Engineer: The target is the bacterial competence protein TfoX, or possibly one domain of it: MKNLGPKSREWLASVGVHSWDDVARLGVVETYKMVKEAYPEKVTLNMLYGLQAGLLEIPWNELPQDIKDELKRQVEEM

The starting antibody Fv is: VH: QVQLVQSGAEVAKPGTSVKLSCKASGYTLTGGLVQWVKQRPGQGLEWIGTILLVNGVTGYAQKFQGKATLTADKSSKTVYMHLSSLASEDSAVYYCARYMSDDGSYELYWGQGTSVTVSS VL: DIVMTQSHLSMSTSLGDPVSITCKASQDISTSLAWYQQKPGQSPRRLIYSASSRAIGVPDRFTGSGAGTDFTFTISSVQAEDLAVYYCQQNYSFYPTFGGGTKLEIK

Computed backbone of the complex, before any changes:
């Protein structure tokens, strides 16, 4: 999975996520929750934002803030 | 090697439509987004809209809703913009832009622009 | 819509002099601001992103600063090839908007 660090890829693989197609099928929020549940002390909101930026094929630090706010809202409401 | 290549210049009559294309090469994912920008002669840049290649979702500036329609063909890495009901104010250069990767990092690339001239 | 305002339509400067171009956002956009250069007859080129980060291959003489609503783009020593129109753009929103542009003229 391009644009993710080796630790993020390891954590995603441990919950059955091996490709960007897997992330697109599951959804960013659901994928984040799966890895956050498996690694609650390691996984941060940066993983959530990184998953979305990876699907959009944009640099991590250029993800629009309104998208980050909406993703955070969805995660916090569940 | 990484390029955005846009279709050739268009001359059209008022009330007709045109379909412009923007083709990417050298990117490494099937997803991504493509933005379109309008520039009238001697004027500034206007964002038209964006299409997400992963699912075809679009967002448009309100001014261009009903005027522009973005579609994509992921297998050919080509994005299309359809401009409907052409009028003189649609005469402009139209650019596409996206992030693309040729060495593992994304950089922002712009197409060369397509000139549309609407004349009666 | 987030309105981006560049108060000067044009500016004149001399080779080797510094110049600063300003941009004001209609709301707080944090540092989600880019600066573009468009030379005559060419496509736009992004020089600065995230208010102050230079894009790859952009010379050190181009800098950006600011946060919130007030942003500044500076060329520390103007070169002849810097003749262009400069645009700010917010990408705080998924619906980006450009400033009206500032044309740099060289005396």
């Amino acid at each position: 999975m391009k644009n993710l660090g080796p630790k993020s890829r390891e954590w995603l693989a441990s919950v059955g996520v091996h490709s960007w197609d897997d992330v697109a099928r599951l959804g960013v929020v659901e994928t984040y929750k799966m890895v956050k549940e498996a690694y609650p002390e390691k996984v941060t909101l940066n993983m959530l934002y990184g998953l979305q930026a990876g699907l959009l094929e944009i640099p991590w630090n250029e993800l629009p803030q309104d998208i980050k706010d909406e993703l955070k809202r969805q995660v916090e409401e569940m | 090697q990484v390029q955005l290549v846009q279709s050739g210049a268009e001359v059209a009559k008022p009330g007709t439509s045109v379909k412009l294309s923007c083709k990417a090469s050298g990117y490494t994912l099937t997803g991504g987004l493509v933005q379109w920008v309008k520039q009238r002669p001697g004027q500034g840049l206007e964002w038209i809209g964006t299409i997400l290649l992963v699912n075809g979702v679009t967002g448009y500036a309100q001014k261009f809703q009903g005027k522009a329609t973005l579609t994509a063909d992921k297998s050919s890495k080509t994005v299309y913009m359809h401009l409907s009901s052409l009028a003189s104010e649609d005469s402009a250069v139209y650019y596409c832009a996206r992030y693309m990767s040729d060495d593992g990092s994304y950089e922002l690339y712009w197409g060369q622009g397509t000139s549309v001239t609407v004349s009666s | 819509d987030i309105v981006m305002t560049q108060s000067h339509l044009s500016m004149s400067t001399s080779l080797g002099d510094p110049v600063s171009i300003t941009c004001k956002a209609s709301q707080d956009i944090s540092t989600s601001l880019a600066w573009y250069q468009q030379k005559p007859g060419q496509s736009p080129r992004r020089l600065i992103y995230s208010a102050s980060s230079r894009a790859i291959g952009v010379p050190d003489r181009f800098t950006g600063s600011g946060a919130g609503t007030d942003f500044t783009f500076t060329i520390s020593s103007v070169q002849a090839e810097d003749l262009a129109v400069y645009y700010c753009q917010q990408n705080y929103s998924f619906y980006p908007t450009f400033g009206g542009g500032t044309k740099l003229e060289i005396k």

All structures and outcomes here are model predictions, untested by experiment.

Numbering each chain sequentially, what happens with glycine in place of VH Leu33 in CDR-H1 and isoleucine in place of VH Val54 in CDR-H2?

Analyst: The candidate comes out behind in the prediction. Glycine keeps the backbone hydrogen bond to target Leu56 but loses leucine's packing against target Leu56 and Ile58. Isoleucine gains contact with target Trp20 and Ala24, perhaps too little to compensate.

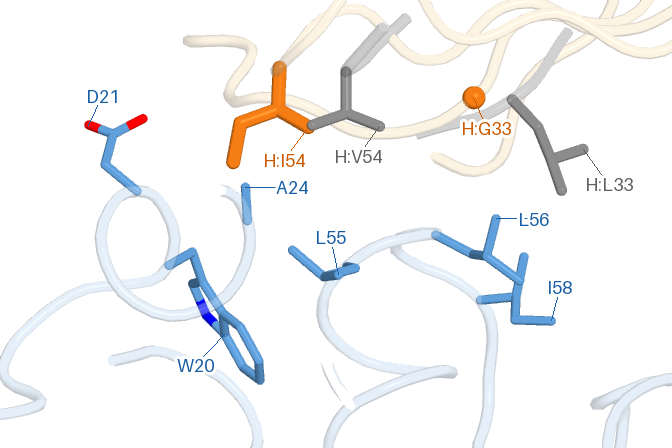
VH Gly33 and Ile54 near target Trp20, Ala24, Leu56 and Ile58, with old side chains gray, new ones orange and target residues blue. These views use one predicted model apiece and draw its polar contacts as dashes; a bond that most other predictions lack is treated as absent in the text.

Engineer: What about asparagine in place of VH Thr28 in CDR-H1, and phenylalanine in place of both VH Tyr99 and Tyr106 in CDR-H3?

Analyst: Predicted binding is essentially unchanged, so the parent stays. Both rings keep their packing around target Pro59 but lose hydrogen bonds to target Glu62 and Asn3, respectively, suggesting the hydroxyls are dispensable here. VH Thr28 only grazed the target.

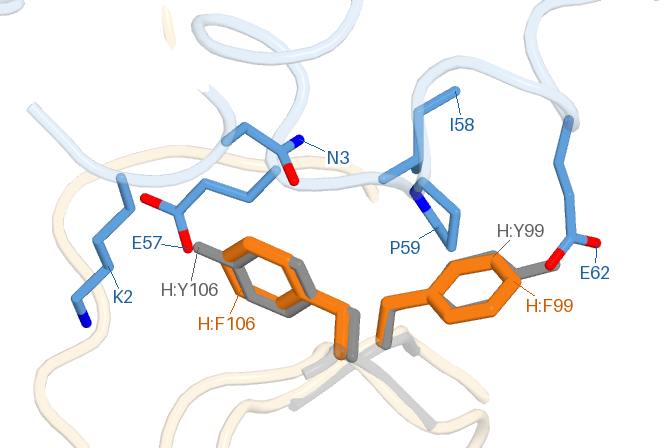
VH Phe99 and Phe106 near target Asn3, Pro59 and Glu62.

Engineer: And proline in place of VH Gly32 in CDR-H1, tyrosine in place of VH Leu52 in CDR-H2, and leucine in place of VH Tyr99?

Analyst: These are predicted to diminish binding sharply, leaving no reliable placement on the target. In the parent, VH Gly32 makes a backbone hydrogen bond with target Leu55, and VH Leu52 rests on target Leu56. Proline restricts the backbone and lacks an amide hydrogen, but any of the substitutions could be responsible.

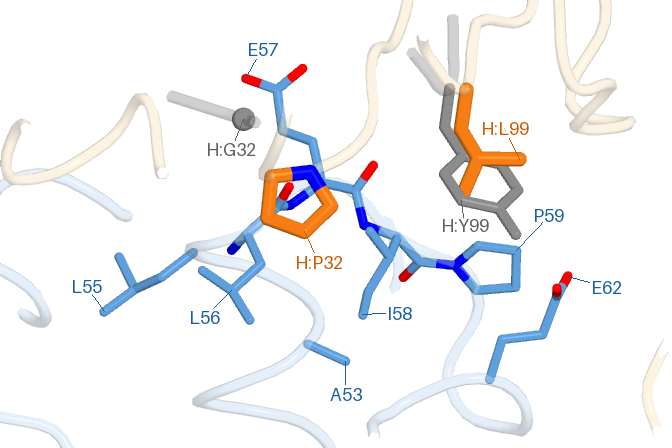
VH Leu99 and Pro32 overlaid on the parent's pose, near target Leu55, Ile58 and Glu62.

Engineer: How about proline in place of VH Leu29 in CDR-H1 and threonine in place of VL Ser93 in CDR-L3?

Analyst: The candidate comes out level with the parent, which is retained. VH position 29 only brushes target Glu57 either way. Threonine trades serine's hydrogen bond to target Asp66 for packing, while VH Thr30 gains a backbone hydrogen bond to target Glu57.

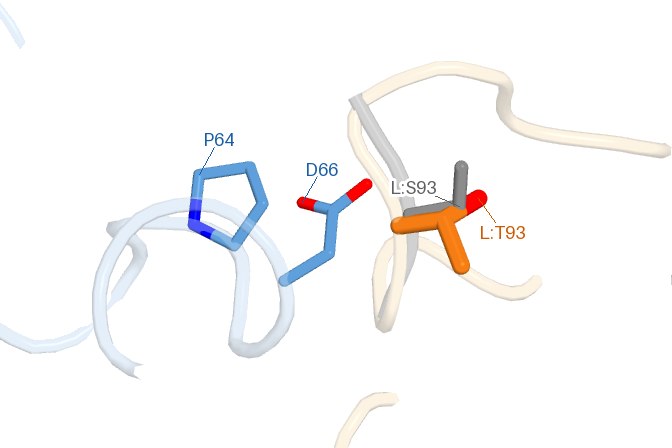
VL Thr93 beside target Pro64 and Asp66.

Engineer: Suppose we put phenylalanine in place of VH Gly32 and methionine in place of VL Phe94 in CDR-L3?

Analyst: That falls far behind in the prediction, without a dependable pose. The parent's VL Phe94 covers target Ile67 and hydrogen-bonds through its backbone to target Asp66. Methionine is also hydrophobic, so I suspect the ring added where VH Gly32 approaches the target backbone.

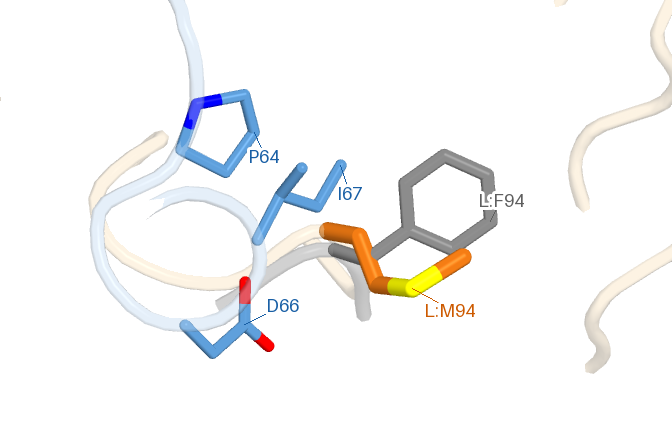
VL Met94 near target Asp66 and Ile67.

Engineer: What of leucine in place of VH Tyr27 in CDR-H1, lysine in place of VH Gly32 and asparagine in place of VH Tyr99?

Analyst: Predicted binding drops steeply, and no convincing complex forms. VH Tyr27 was peripheral. Lysine may crowd the approach to target Leu55, while asparagine offers less nonpolar surface to target Ile58 and Pro59.

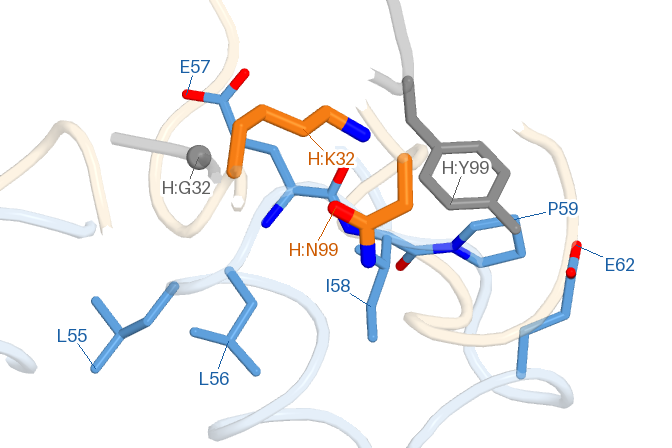
VH Asn99 and Lys32 overlaid on the parent's pose, near target Leu55, Ile58 and Pro59.

Engineer: What comes of isoleucine in place of VH Leu52, aspartate in place of VH Ser101 in CDR-H3, and valine in place of VL Pro96 in CDR-L3?

Analyst: Together they are predicted to boost binding, making this the new parent. Serine hardly reached target Lys2, whereas the negatively charged aspartate forms a salt bridge with it, a plausible source of the gain. Isoleucine preserves the packing on target Leu56, and VL position 96 has no lasting contact either way.

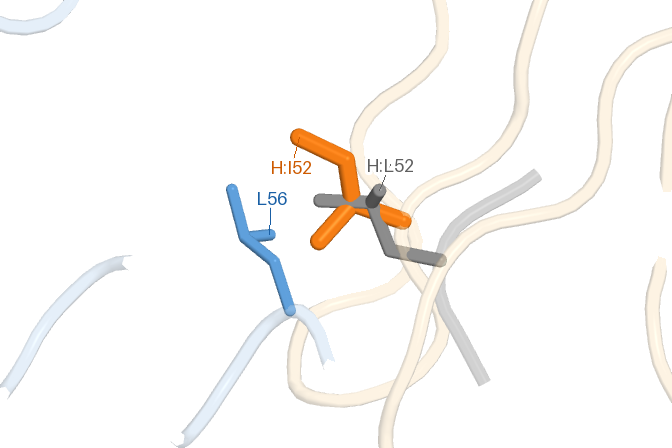
VH Ile52 beside target Leu56.

Engineer: And phenylalanine in place of VH Gly31 in CDR-H1, with alanine in place of VH Tyr99?

Analyst: This comes out ahead in the prediction and becomes the parent. Glycine offered a backbone hydrogen bond to target Glu57; phenylalanine instead lies against target Trp20, Asp21, Leu55 and Glu57. Alanine gives up most of tyrosine's contacts, and VH Arg98 loses its salt bridge to target Glu57. The new hydrophobic burial, with fresh hydrogen bonds from VH Asp101 to target Asn3 and Glu57, may outweigh those losses.

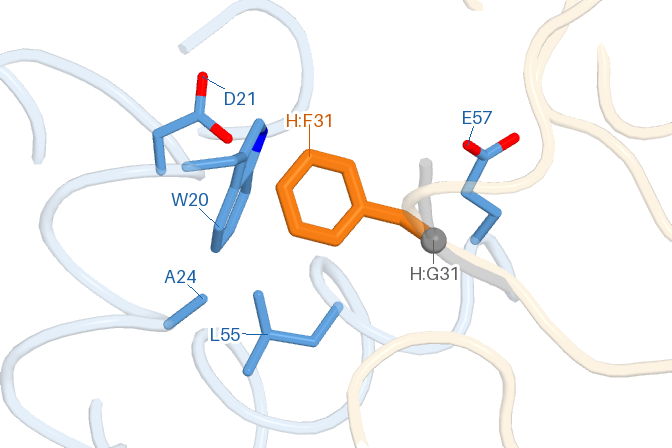
VH Phe31 near target Trp20, Asp21, Leu55 and Glu57.

Engineer: Within CDR-H1, what about isoleucine in place of both VH Phe31 and Gly32, and tyrosine in place of VH Leu33?

Analyst: The prediction puts it far behind, with no trustworthy pose. This stretch held target Trp20, Leu55 and Leu56. Adjacent branched residues followed by a bulky ring may not fit that close approach.

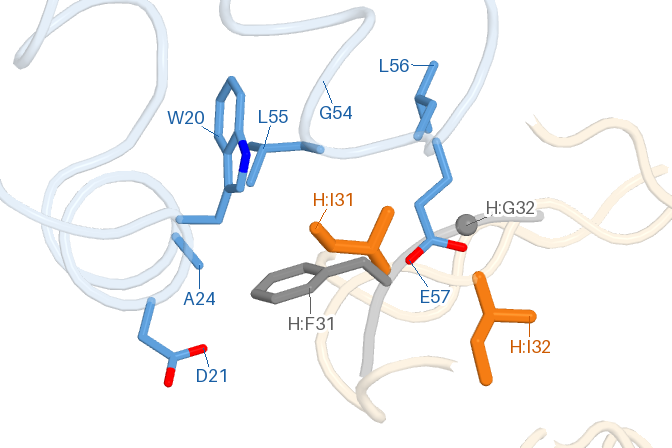
VH Ile31 and Ile32 near target Trp20, Leu55 and Leu56.

Engineer: What happens with asparagine in place of VH Tyr106, valine in place of VL Tyr92 in CDR-L3, and leucine in place of VL Ser93?

Analyst: They are predicted to diminish binding greatly, and the placement becomes uncertain. In the parent, VH Tyr106 covers target Glu57 through Pro59, VL Tyr92 lies on target Gln65, and VL Ser93 hydrogen-bonds to target Asp66. Removing both rings and that hydroxyl probably weakens both chains' hold.

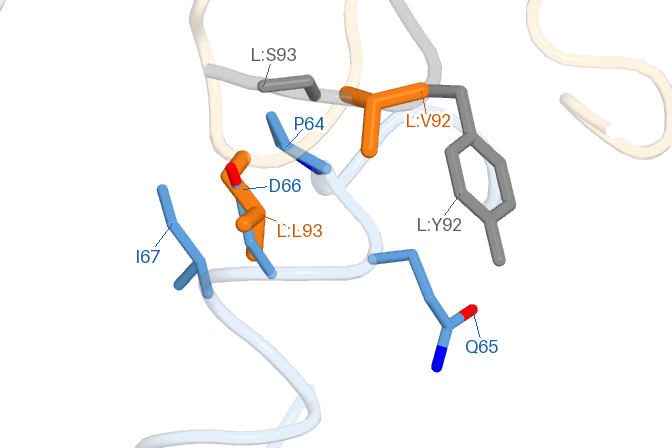
VL Leu93 and Val92 overlaid on the parent's pose, near target Gln65 and Asp66.

Engineer: How about arginine in place of VL Asn91, also in CDR-L3, and proline in place of VL Tyr92?

Analyst: The candidate lands far behind in the prediction, lacking a credible pose. Proline could disrupt the backbone hydrogen bond from VL Tyr92 to target Gln65. Arginine might also be too large where asparagine skimmed target Glu62 and Pro64.

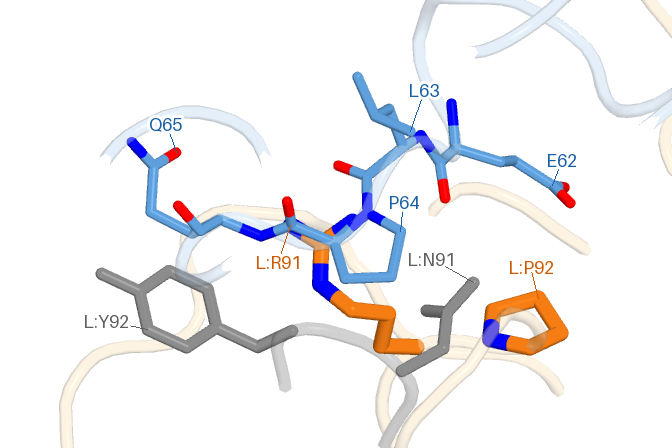
VL Pro92 and Arg91 overlaid on the parent's pose, near target Glu62, Pro64 and Gln65.

Engineer: In CDR-H3, what about tyrosine in place of VH Ala99, asparagine in place of VH Met100 and methionine in place of VH Tyr106?

Analyst: Predicted binding holds about steady, and the parent stays. Tyrosine recovers its contacts with target Ile58, Pro59 and Glu62, and methionine keeps the packing on target Glu57 through Pro59. VH position 100 contributes little contact either way. The VH Arg98 salt bridge returns and VH Asp101 loses a backbone hydrogen bond, but the contacts don't clearly explain the tie.

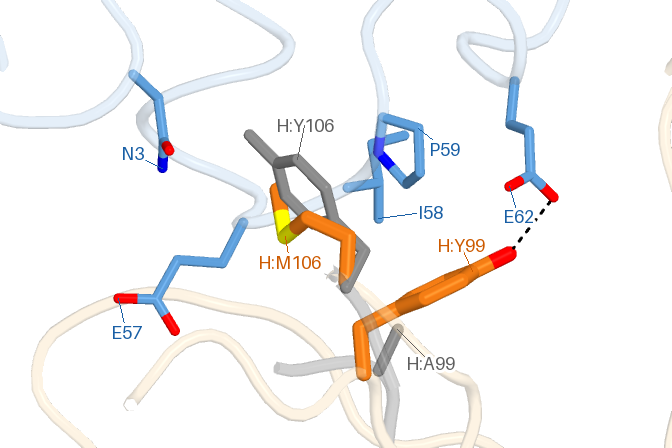
VH Met106 and Tyr99 near target Ile58, Pro59 and Glu62.

Engineer: And leucine in place of VH Phe31, with glutamate in place of VH Asp102 in CDR-H3?

Analyst: The pair is predicted to boost binding, and both carry forward in a new parent. Leucine retains contact with target Trp20, Leu55 and Glu57. The longer glutamate reaches target Lys2 for a salt bridge, where aspartate had no stable contact. VH Arg98 also regains its salt bridge, and VH Asp101 pairs backbone to backbone with target Glu57, so the credit may be shared.

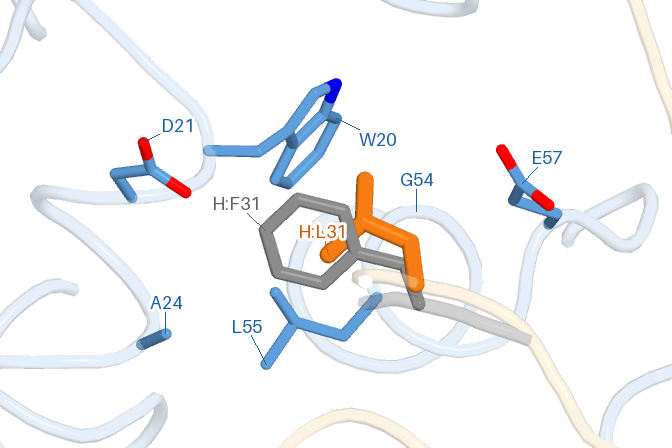
VH Leu31 near target Trp20, Leu55 and Glu57.

Engineer: What of isoleucine in place of VH Val54 and arginine in place of VH Tyr106?

Analyst: It comes out far behind in the prediction. Isoleucine adds target Leu55 to valine's contact with target Ala24. But tyrosine covered target Ile58, Pro59 and Glu62, hydrogen-bonding to the last, while arginine touches only target Pro59. VH Asp101 loses its backbone hydrogen bonds too, suggesting the loop sits less well.

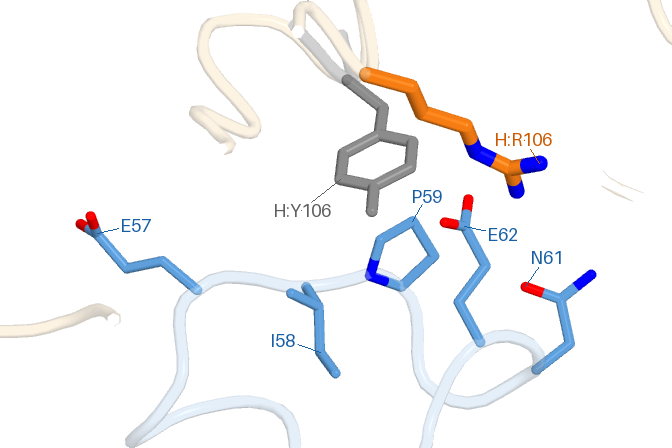
VH Arg106 near target Ile58, Pro59 and Glu62.

Engineer: Suppose we put leucine in place of VH Gly32 and serine in place of both VH Asp101 and Glu102?

Analyst: Predicted binding falls heavily, with no well-defined complex. The serines remove negative charge near target Lys2, and leucine may obstruct the backbone pairing with target Leu55.

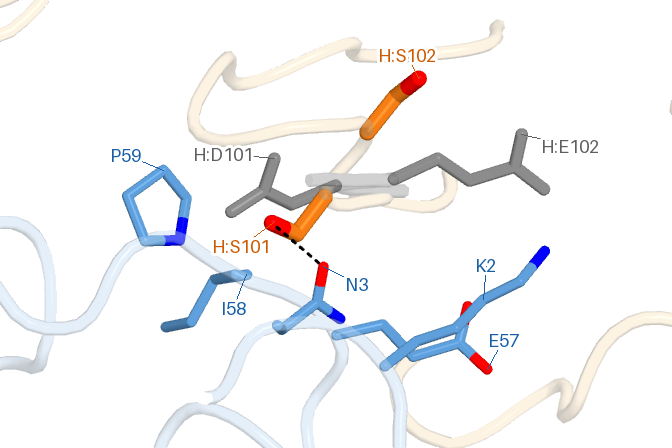
VH Ser101 and Ser102 near target Lys2, Asn3 and Glu57.

Engineer: What about isoleucine in place of VH Leu31, threonine in place of VH Val54 and leucine in place of VH Tyr106?

Analyst: These are predicted to diminish binding substantially. Isoleucine keeps the same partners, and threonine shifts from target Ala24 to Leu55. Leucine still meets target Ile58 and Pro59 but loses target Glu62, and VH Asp101 again loses its backbone hydrogen bonds. The tyrosine may help seat this parent's CDR-H3, though its effect isn't isolated.

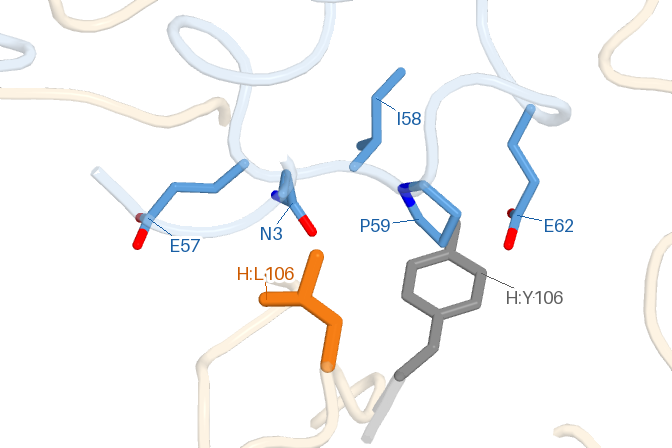
VH Leu106 near target Ile58, Pro59 and Glu62.

Engineer: And serine in place of VH Asp101, with aspartate in place of VH Glu102?

Analyst: That comes out behind in the prediction. Serine makes a backbone hydrogen bond to target Lys2 but loses those to target Asn3 and Glu57, and the shorter aspartate drops the salt bridge. New VL contacts with target Asn61 and Glu62 apparently don't compensate. With VH Gly32 kept, a pose survives, hinting that leucine there hurt the double-serine candidate.

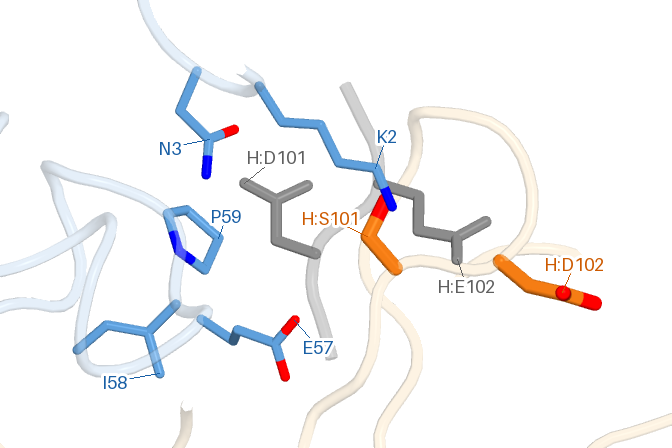
VH Ser101 and Asp102 near target Lys2, Asn3 and Glu57.

Engineer: How about tyrosine in place of VH Leu31, alanine in place of VH Gly32 and glutamine in place of VL Tyr92?

Analyst: The candidate trails far behind in the prediction, with no reliable pose. VH position 31 accepted a ring before, so suspicion falls more on crowding near target Leu55, even by alanine, or on losing the ring against target Gln65.

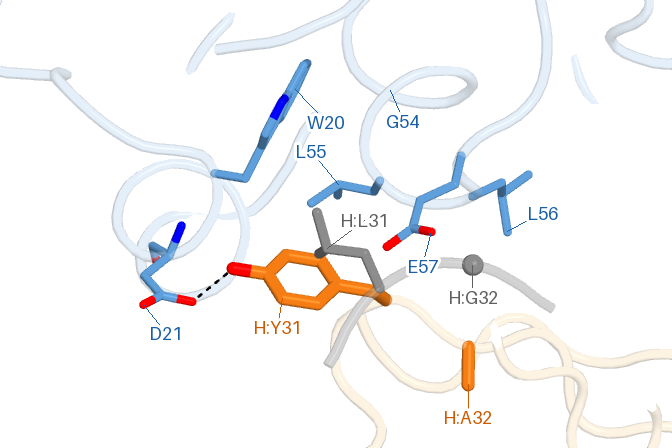
VH Tyr31 and Ala32 near target Trp20, Leu55 and Glu57.

Engineer: Which design is best overall, and what does this target want?

Analyst: The parent with VH Leu31, Ile52, Ala99, Asp101 and Glu102, plus VL Val96, comes out far ahead of the start in the prediction.

Its sequence is: VH: QVQLVQSGAEVAKPGTSVKLSCKASGYTLTLGLVQWVKQRPGQGLEWIGTIILVNGVTGYAQKFQGKATLTADKSSKTVYMHLSSLASEDSAVYYCARAMDEDGSYELYWGQGTSVTVSS VL: DIVMTQSHLSMSTSLGDPVSITCKASQDISTSLAWYQQKPGQSPRRLIYSASSRAIGVPDRFTGSGAGTDFTFTISSVQAEDLAVYYCQQNYSFYVTFGGGTKLEIK

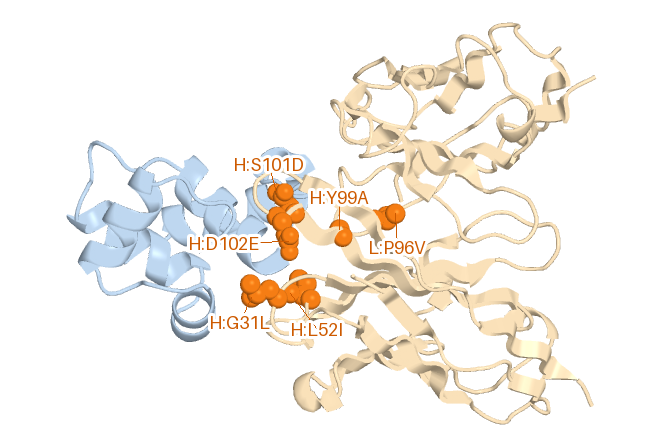
The whole final complex, with the target pale blue, the binder pale orange and side chains that differ from the start as orange spheres.

Analyst: The predictions favor hydrophobic side chains at VH 31, against target Trp20 and Leu55, and at VH 33 and 52, against target Leu56. They favor charge pairing from VH Glu102 to target Lys2 and from VH Arg98 to target Glu57, with VH Asp101 and Asp103 hydrogen-bonding to target Asn3. VH Tyr106 suits target Ile58, Pro59 and Glu62, although phenylalanine and methionine were tolerated alongside a ring at VH 99. VL Tyr92, Ser93 and Phe94 hold target Gln65 through Ile67 with packing and hydrogen bonds.

They argue against stripping the side chain from VH 33, shortening VH Glu102 or replacing VL Tyr92. Above all, they favor keeping VH Gly32: every candidate that replaced it lost a reliable pose, though always with other substitutions present.